The target is the transposon-encoded protein TnpV from Lachnospiraceae.

Target sequence: MEKTLFERAGIQYKEVDGLLYPVLQADEVDVTADVGKYGRMWMHLLYELDRMQYNKRLLDGTLIDTAILNNEYGYELLERRTKHYLEQLEAEQKHSTIAMWKCRVAAQLTAEEEIYASAEFAIKQQKANRLLQAKLKLEGREE

Starting minibinder sequence: SAQEEIEKKVDEFLETGDEEKLKEVIDIYIGSEEDTEPLAEKLEARGVDKEIVTSVIERLIEEQ

The predicted pose of the binder on its target:
């Protein structure tokens, strides 16, 4: 089992609602804050894909606020993409109430998959950009 | 304590040649948004060329 950076630095974690939080001073992170479905998704993705950024944001106090913003963006995107997919499916289906309900469920599920993939891609791209900038700095600022 | 973890991983890389340890050190610096030039200077002083550091960064980019 691979240790996190904070565990490697001797910092311990506790788990709340499937998320890991460093054990810090008592007056710190409001682990009971409800960041919403897409906020939790973003936090899990950040923890898995860019753990140092996760830990930095936890320590500097921006993790929860950023998670809330990502939740708001996630629901905005859900609404737009569900509408988009529903319009496509309705164009193919021209009938019954049951078919309409199935179309709505399918459209929402498709949109949710897209939201997950989009968040994953954005986090990976941000990390890759930071790595690229570091490389260019070492090569171009020379030495 | 994070600095102690970095030094431990650098020592492990120098002893074993395990590039995973160097990747972890680079991840620490990049994730904290710290400038990698001081890291590269420290590594060169211990015998790790800048080209090795940049090649490991390239592999990290590919792994994303």
């Amino acid at each position: 089992m691979e240790k996190t950076l904070f565990e490697r630095a001797g910092i311990q974690y506790k788990e709340v609602d499937g998320l890991l939080y460093p054990v810090l001073q008592a007056d710190e992170v409001d682990v009971t804050a409800d960041v919403g479905k897409y906020g939790r998704m973003w936090m899990h993705l950040l923890y898995e894909l860019d753990r140092m950024q996760y830990n930095k944001r936890l320590l500097d106090g921006t993790l929860i606020d950023t998670a809330i913003l990502n939740n708001e963006y996630g629901y905005e995107l859900l609404e737009r993409r569900t509408k988009h997919y529903l319009e496509q499916l309705e164009a193919e289906q021209k009938h019954s109430t049951i078919a309409m309900w199935k179309c709505r469920v399918a459209a929402q599920l498709t949109a949710e998959e897209e939201i997950y993939a989009s968040a994953e891609f954005a986090i990976k791209q941000q990390k890759a950009n930071r790595l690229l900038q570091a490389k260019l700095k070492l090569e171009g600022r020379e030495e | 304590s994070a600095q102690e973890e970095i030094e431990k991983k650098v020592d492990e890389f120098l002893e074993t040649g395990d590039e995973e340890k160097l990747k972890e050190v680079i991840d620490i610096y990049i994730g904290s948004e710290e400038d990698t030039e001081p890291l590269a200077e420290k590594l060169e002083a211990r015998g790790v060329d800048k080209e090795i550091v940049t090649s490991v960064i390239e592999r990290l980019i590919e792994e994303q």

Every structure and every effect on binding here is computed, not measured, and reflects how a predictive model rates the interface.

Binder D27, in helix 2, forms a salt bridge with target K127. What does the swap D27Y do?

Prediction: Computed binding goes down, and the variant has no reliable pose. Tyrosine lacks the negative charge that pairs with lysine, a likely cause. The starting design remains the incumbent, the best so far and the base for the next swap.

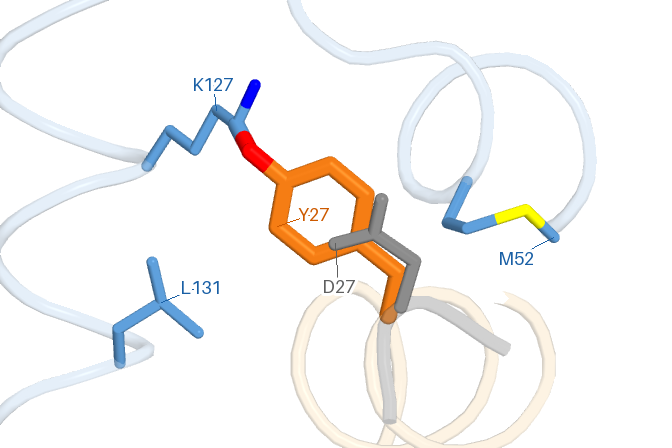
D27Y near target M52, K127 and L131, with the old side chain gray, the new one orange and target residues blue. Each close-up shows one of several predicted models, with close polar atoms joined by dashes; the text follows the consensus of the predictions, so the two can differ.

Binder I26 in helix 2 grazes target L131, while I61 in helix 4 rests against target L131 and L132. How do I26Q and I61K fare together?

Prediction: The pair scores below the incumbent, with its placement uncertain. A charge facing leucines is plausibly costly, but the swaps cannot be judged separately.

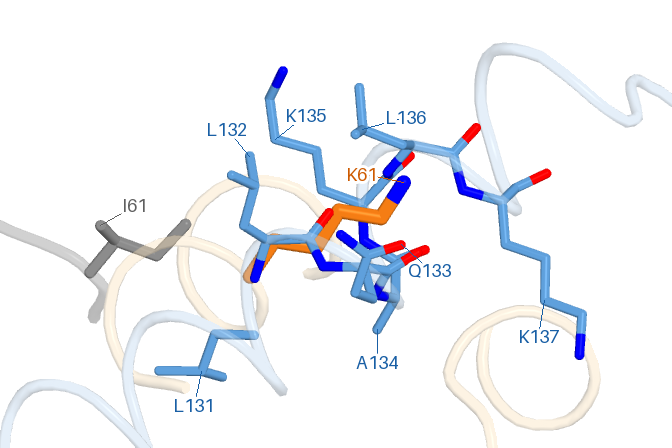
I61K laid onto the earlier pose, near target L131, L132 and K135.

Q64, the binder's last residue, lies against target K127 and A128. What follows from Q64D?

Prediction: Computed binding falls. The model settles on no clear pose, so the reason is open; aspartate may be too short and too polar to cover this patch.

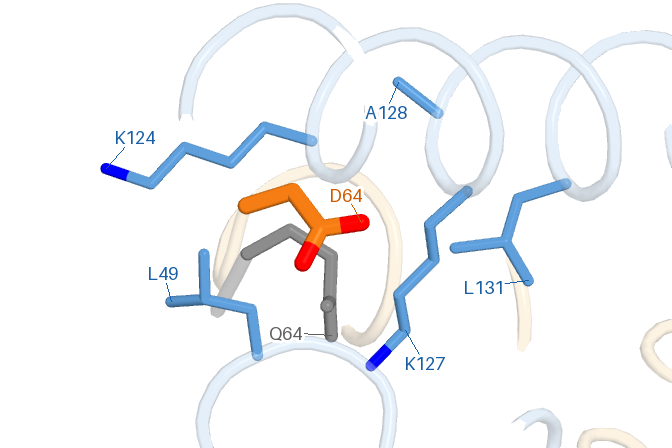
Q64D beside target K124, K127 and A128.

In binder helix 4, I57 sits against target L131 and K135. What happens with I57Y?

Prediction: This variant scores below the incumbent and cannot be placed with confidence. The aromatic ring may be too bulky for the space that isoleucine fills.

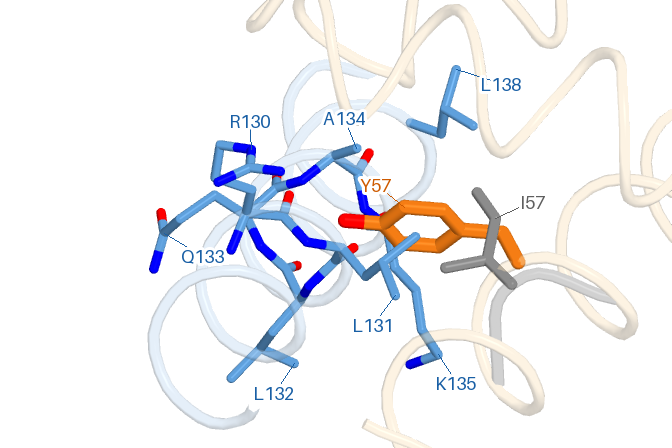
I57Y overlaid on the earlier pose, with target L131, A134 and K135.

One turn away, binder T54 touches target K135 and L138. How does T54E compare?

Prediction: Computed binding goes down, and no dependable pose emerges. Although a lysine is close, a carboxylate probably sits poorly against the leucine and the lysine's hydrocarbon stem.

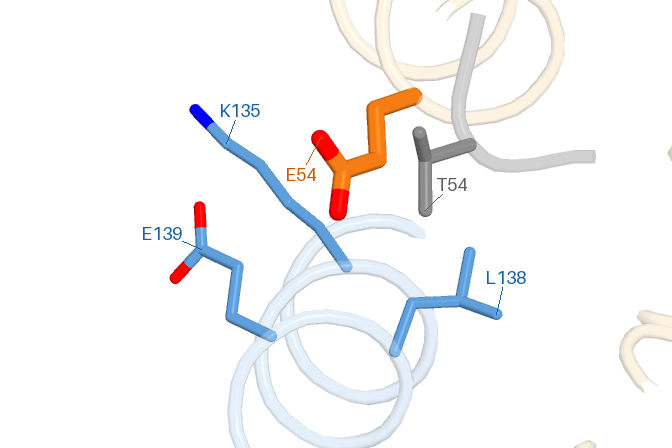
T54E facing target K135, L138 and E139.

What if the same threonine, against target K135 and L138, takes the swap T54I?

Prediction: Computed binding rises sharply, and this variant becomes the incumbent. I54 touches the same target residues, while elsewhere binder E33 loses its salt bridge to target K56. Isoleucine keeps threonine's branched shape but is larger and has no hydroxyl, which likely suits the nonpolar surface here.

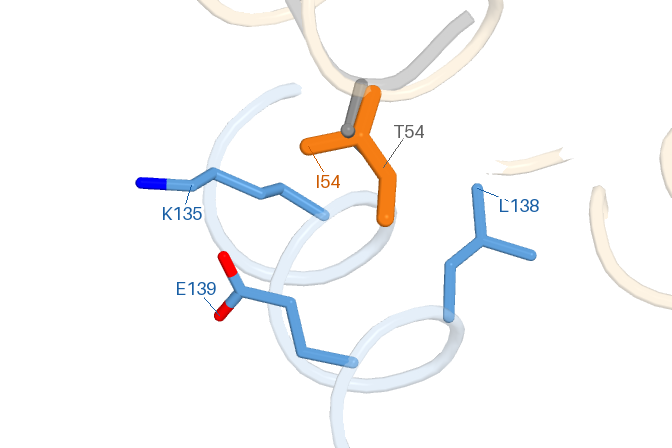
T54I facing target K135, L138 and E139.

Binder loop residue E33 now hydrogen-bonds to target Q53 and leans on target K56. What is the effect of E33Q?

Prediction: It scores below the incumbent. Q33 touches target K56 and R130 but lacks the hydrogen bond, and binder D35 gains packing against target K137. The lost bond, or the loss of negative charge among basic neighbours, may explain the drop.

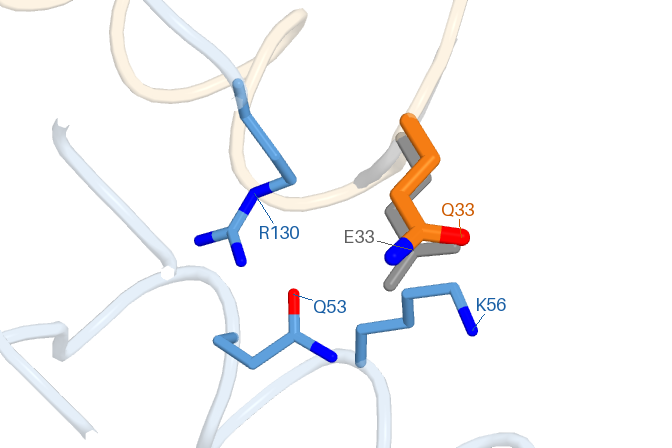
E33Q among target Q53, K56 and R130.

Binder S32 in helix 2 only brushes target K56, and I57 contacts target L131 and K135. What comes of combining S32D and I57E?

Prediction: Computed binding drops steeply, leaving no trustworthy pose. Burying a charge at position 57 is the natural suspect, though S32D may contribute.

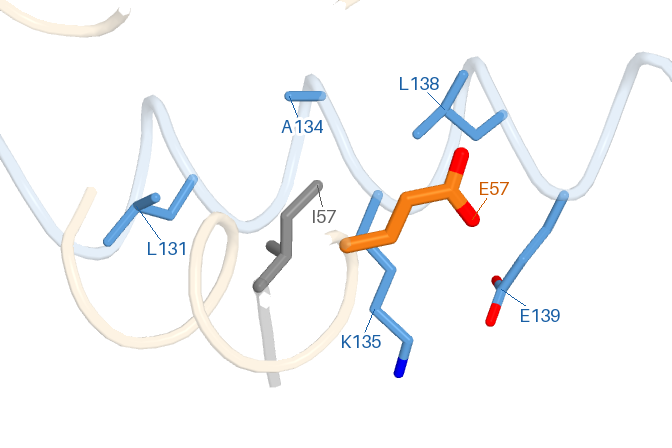
I57E laid onto the earlier pose, near target L131, A134 and K135.

Binder I26 skims target L131. In helix 4, binder E58 lies along target K135 and forms a salt bridge with it, but also sits near the like charge of target E139. Where do I26V and E58R land?

Prediction: Far below the incumbent. V26 still skims the leucine, and R58 touches the lysine without a salt bridge. The charge reversal is the likelier cause, suggesting that the bridge outweighs the nearby repulsion, but the pair does not isolate it.

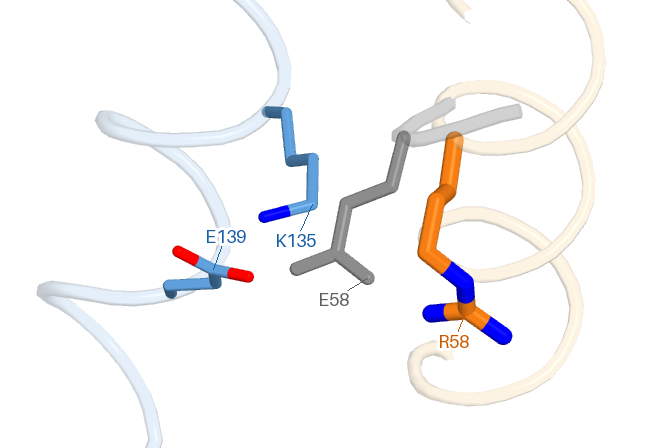
E58R with target K135 and E139.

Binder K50, in helix 4, rests on target L138 and hydrogen-bonds to its backbone. What does K50R change?

Prediction: Computed binding goes up, and K50R joins T54I in the incumbent. R50 keeps these interactions while approaching the like charge of target R141, and binder E37 loses contact with target K137. Arginine may reach the backbone more comfortably, but the contacts do not clearly explain the gain.

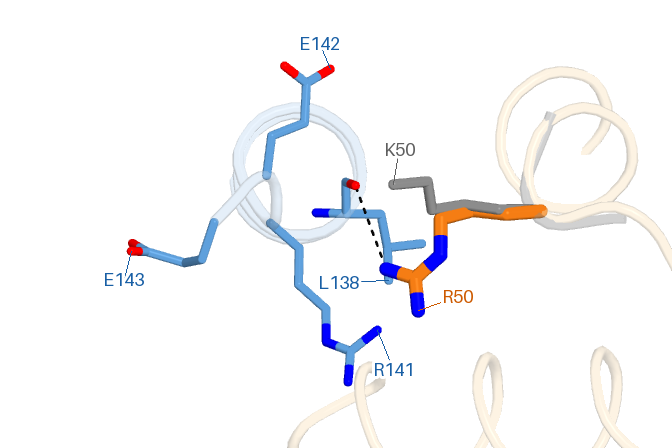
K50R near target L138, R141 and E142.

With binder R50 touching target L138 and bonded to its backbone, what does R50A do?

Prediction: The variant scores far below the incumbent, and its pose is unresolved. Alanine's side chain cannot make the hydrogen bond, which this particular design may depend on.

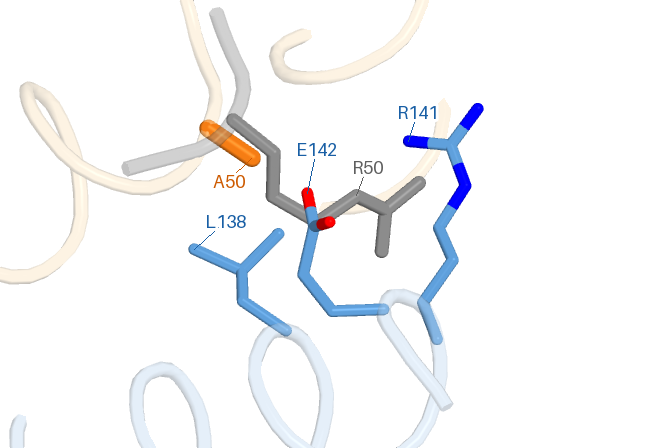
R50A near target L138, R141 and E142.

Binder D35, in a loop, makes a salt bridge with target K137. How does D35Q fare?

Prediction: Computed binding declines. Q35 finds no lasting contact with the target, although binder R50 now touches target R141. The negative charge was probably what held this loop residue to the lysine.

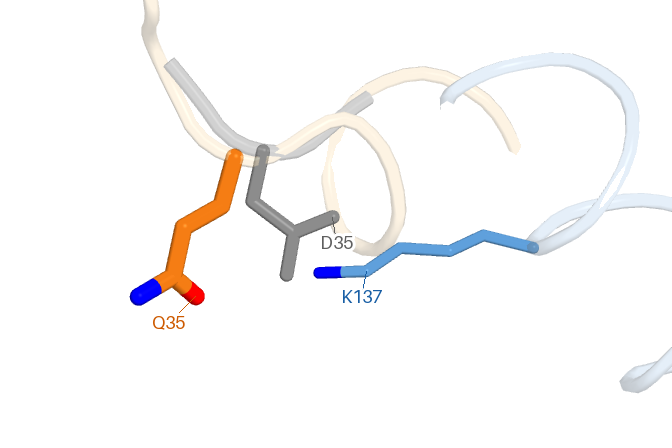
D35Q beside target K137.

Binder D27 still pairs with target K127. What does D27Y do with I54 and R50 in place?

Prediction: Once more it scores below the incumbent. This time there is a pose to read, with Y27 lying against the lysine. That contact apparently does not repay the lost salt bridge.

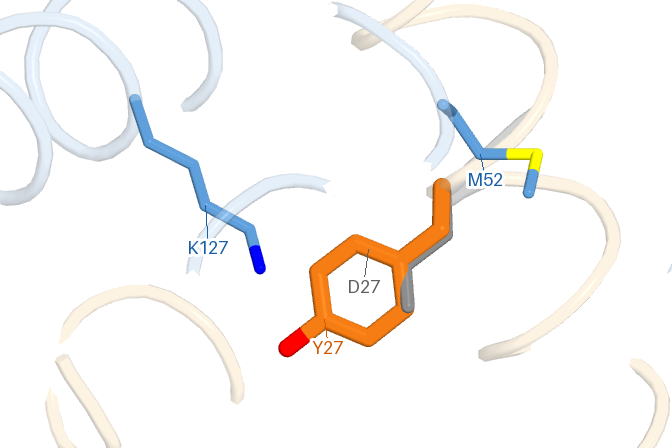
D27Y with the old binder laid onto the new pose, near target M52 and K127.

Binder I61 nestles against target L131 and L132. What is the result of I61H?

Prediction: Computed binding goes down. H61 keeps those neighbours and adds target A128, and binder E37 reaches target L138. Extra contacts need not mean a better fit: the polar ring likely matches these leucines less well than isoleucine does.

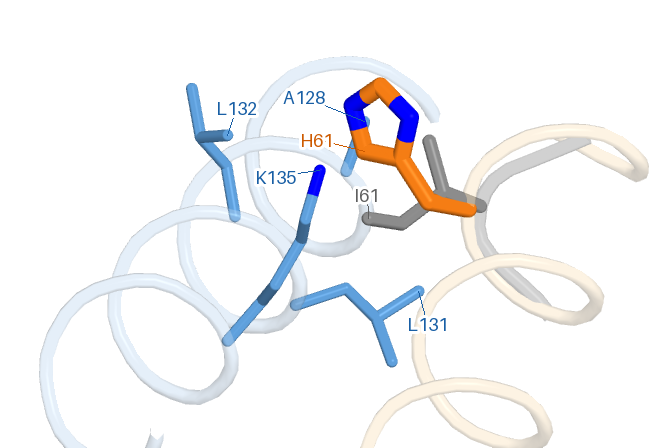
I61H against target A128, L131 and L132.

Binder S32 makes only glancing contact with target K56, while Q64 now touches target K127, A128 and L131. How do S32Y and Q64L perform together?

Prediction: The pair scores above the incumbent, and both swaps are carried forward. Y32 spreads across target M52, N55, K56 and L59, L64 rests on target K127 and A128, and binder I57 gains target A134. The tyrosine's broad footprint is an appealing explanation, but neither swap can take the credit alone.

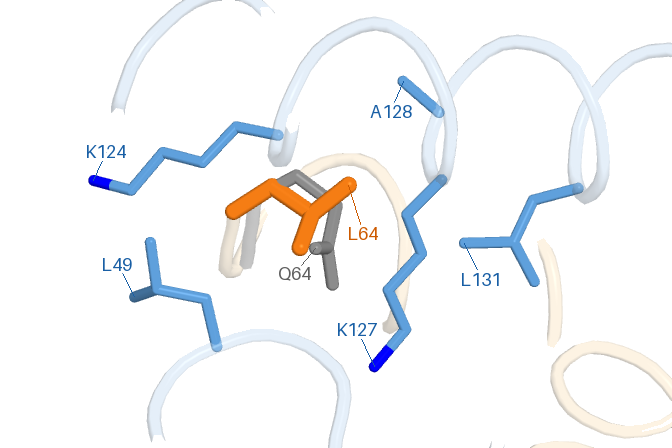
Q64L near target K127, A128 and L131.

In helix 2, binder I30 lies against target R130 and L131, with a backbone hydrogen bond to that arginine. What happens with I30D?

Prediction: Computed binding is about level, and the incumbent stays. D30 keeps the same neighbours and forms salt bridges with target K127 and R130, but the hydrogen bond is gone, and both it and binder D27 sit near acidic target D50. Gains and losses plausibly cancel.

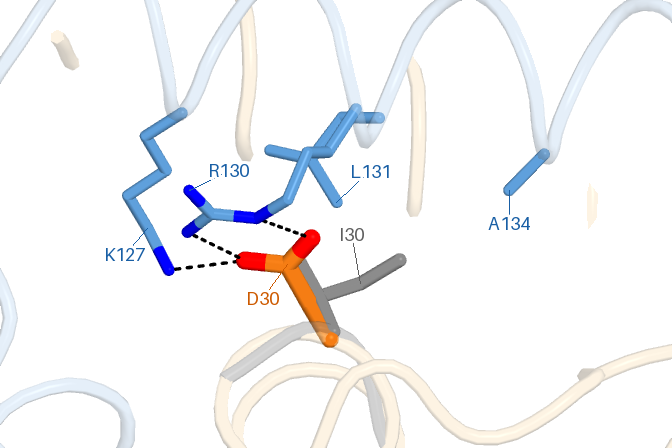
I30D among target K127, R130 and L131.

In the incumbent carrying Y32 and L64, binder R50 hydrogen-bonds to the backbone of target L138. What does R50A do here?

Prediction: It scores about the same, and the incumbent keeps R50. A50 lightly brushes target R141 and E142, and binder E44 gains a salt bridge with target R141. That bridge, or the support of Y32 and L64, may cushion a swap that earlier cost a great deal. A residue's value can depend on the rest of the design.

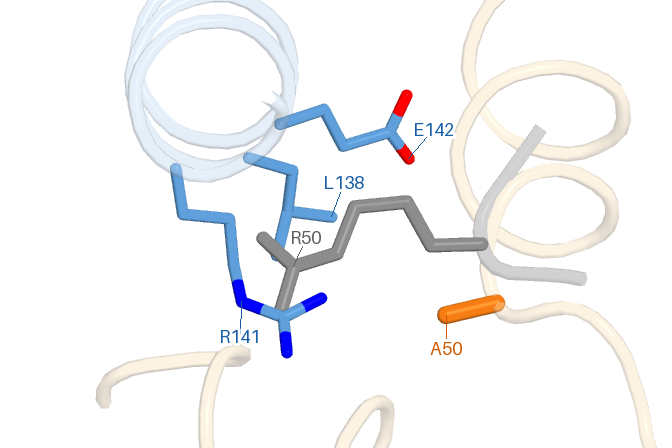
R50A with target L138, R141 and E142.

The best design overall carries S32Y, K50R, T54I and Q64L. Its computed binding is far above that of the start, and its interface is predicted with confidence.

Final sequence: SAQEEIEKKVDEFLETGDEEKLKEVIDIYIGYEEDTEPLAEKLEARGVDREIVISVIERLIEEL

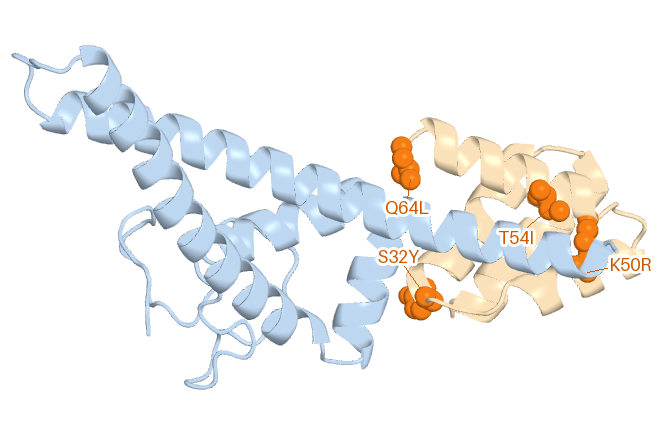
The whole final complex, with the target pale blue, the binder pale orange and side chains that differ from the start as orange spheres.

Against TnpV, the predictions favor a nonpolar stripe along binder helix 4, where I54, I57, L60 and I61 cover target L131, L132, A134, K135 and L138. Isoleucine at 54 gives the clearest single gain. Glutamate at 54, tyrosine at 57 and histidine at 61 all lower computed binding, as do paired swaps that put a charge at 57 or 61.

Around that stripe, the predictions favor acidic binder residues: D27 for target K127, D35 for target K137, E33 beside target Q53 and K56, and probably E58 for target K135. Neutralizing or reversing these charges is best avoided. An added acid is not automatically useful, since aspartate makes little difference at binder position 30 and scores lower at 64.

At the edges, the predictions favor binder Y32, on the target patch from M52 to L59, together with L64, on target K127 and A128. Arginine is preferred to lysine at binder position 50, where it reaches the backbone of target L138, although alanine scores about as well once Y32 and L64 are present.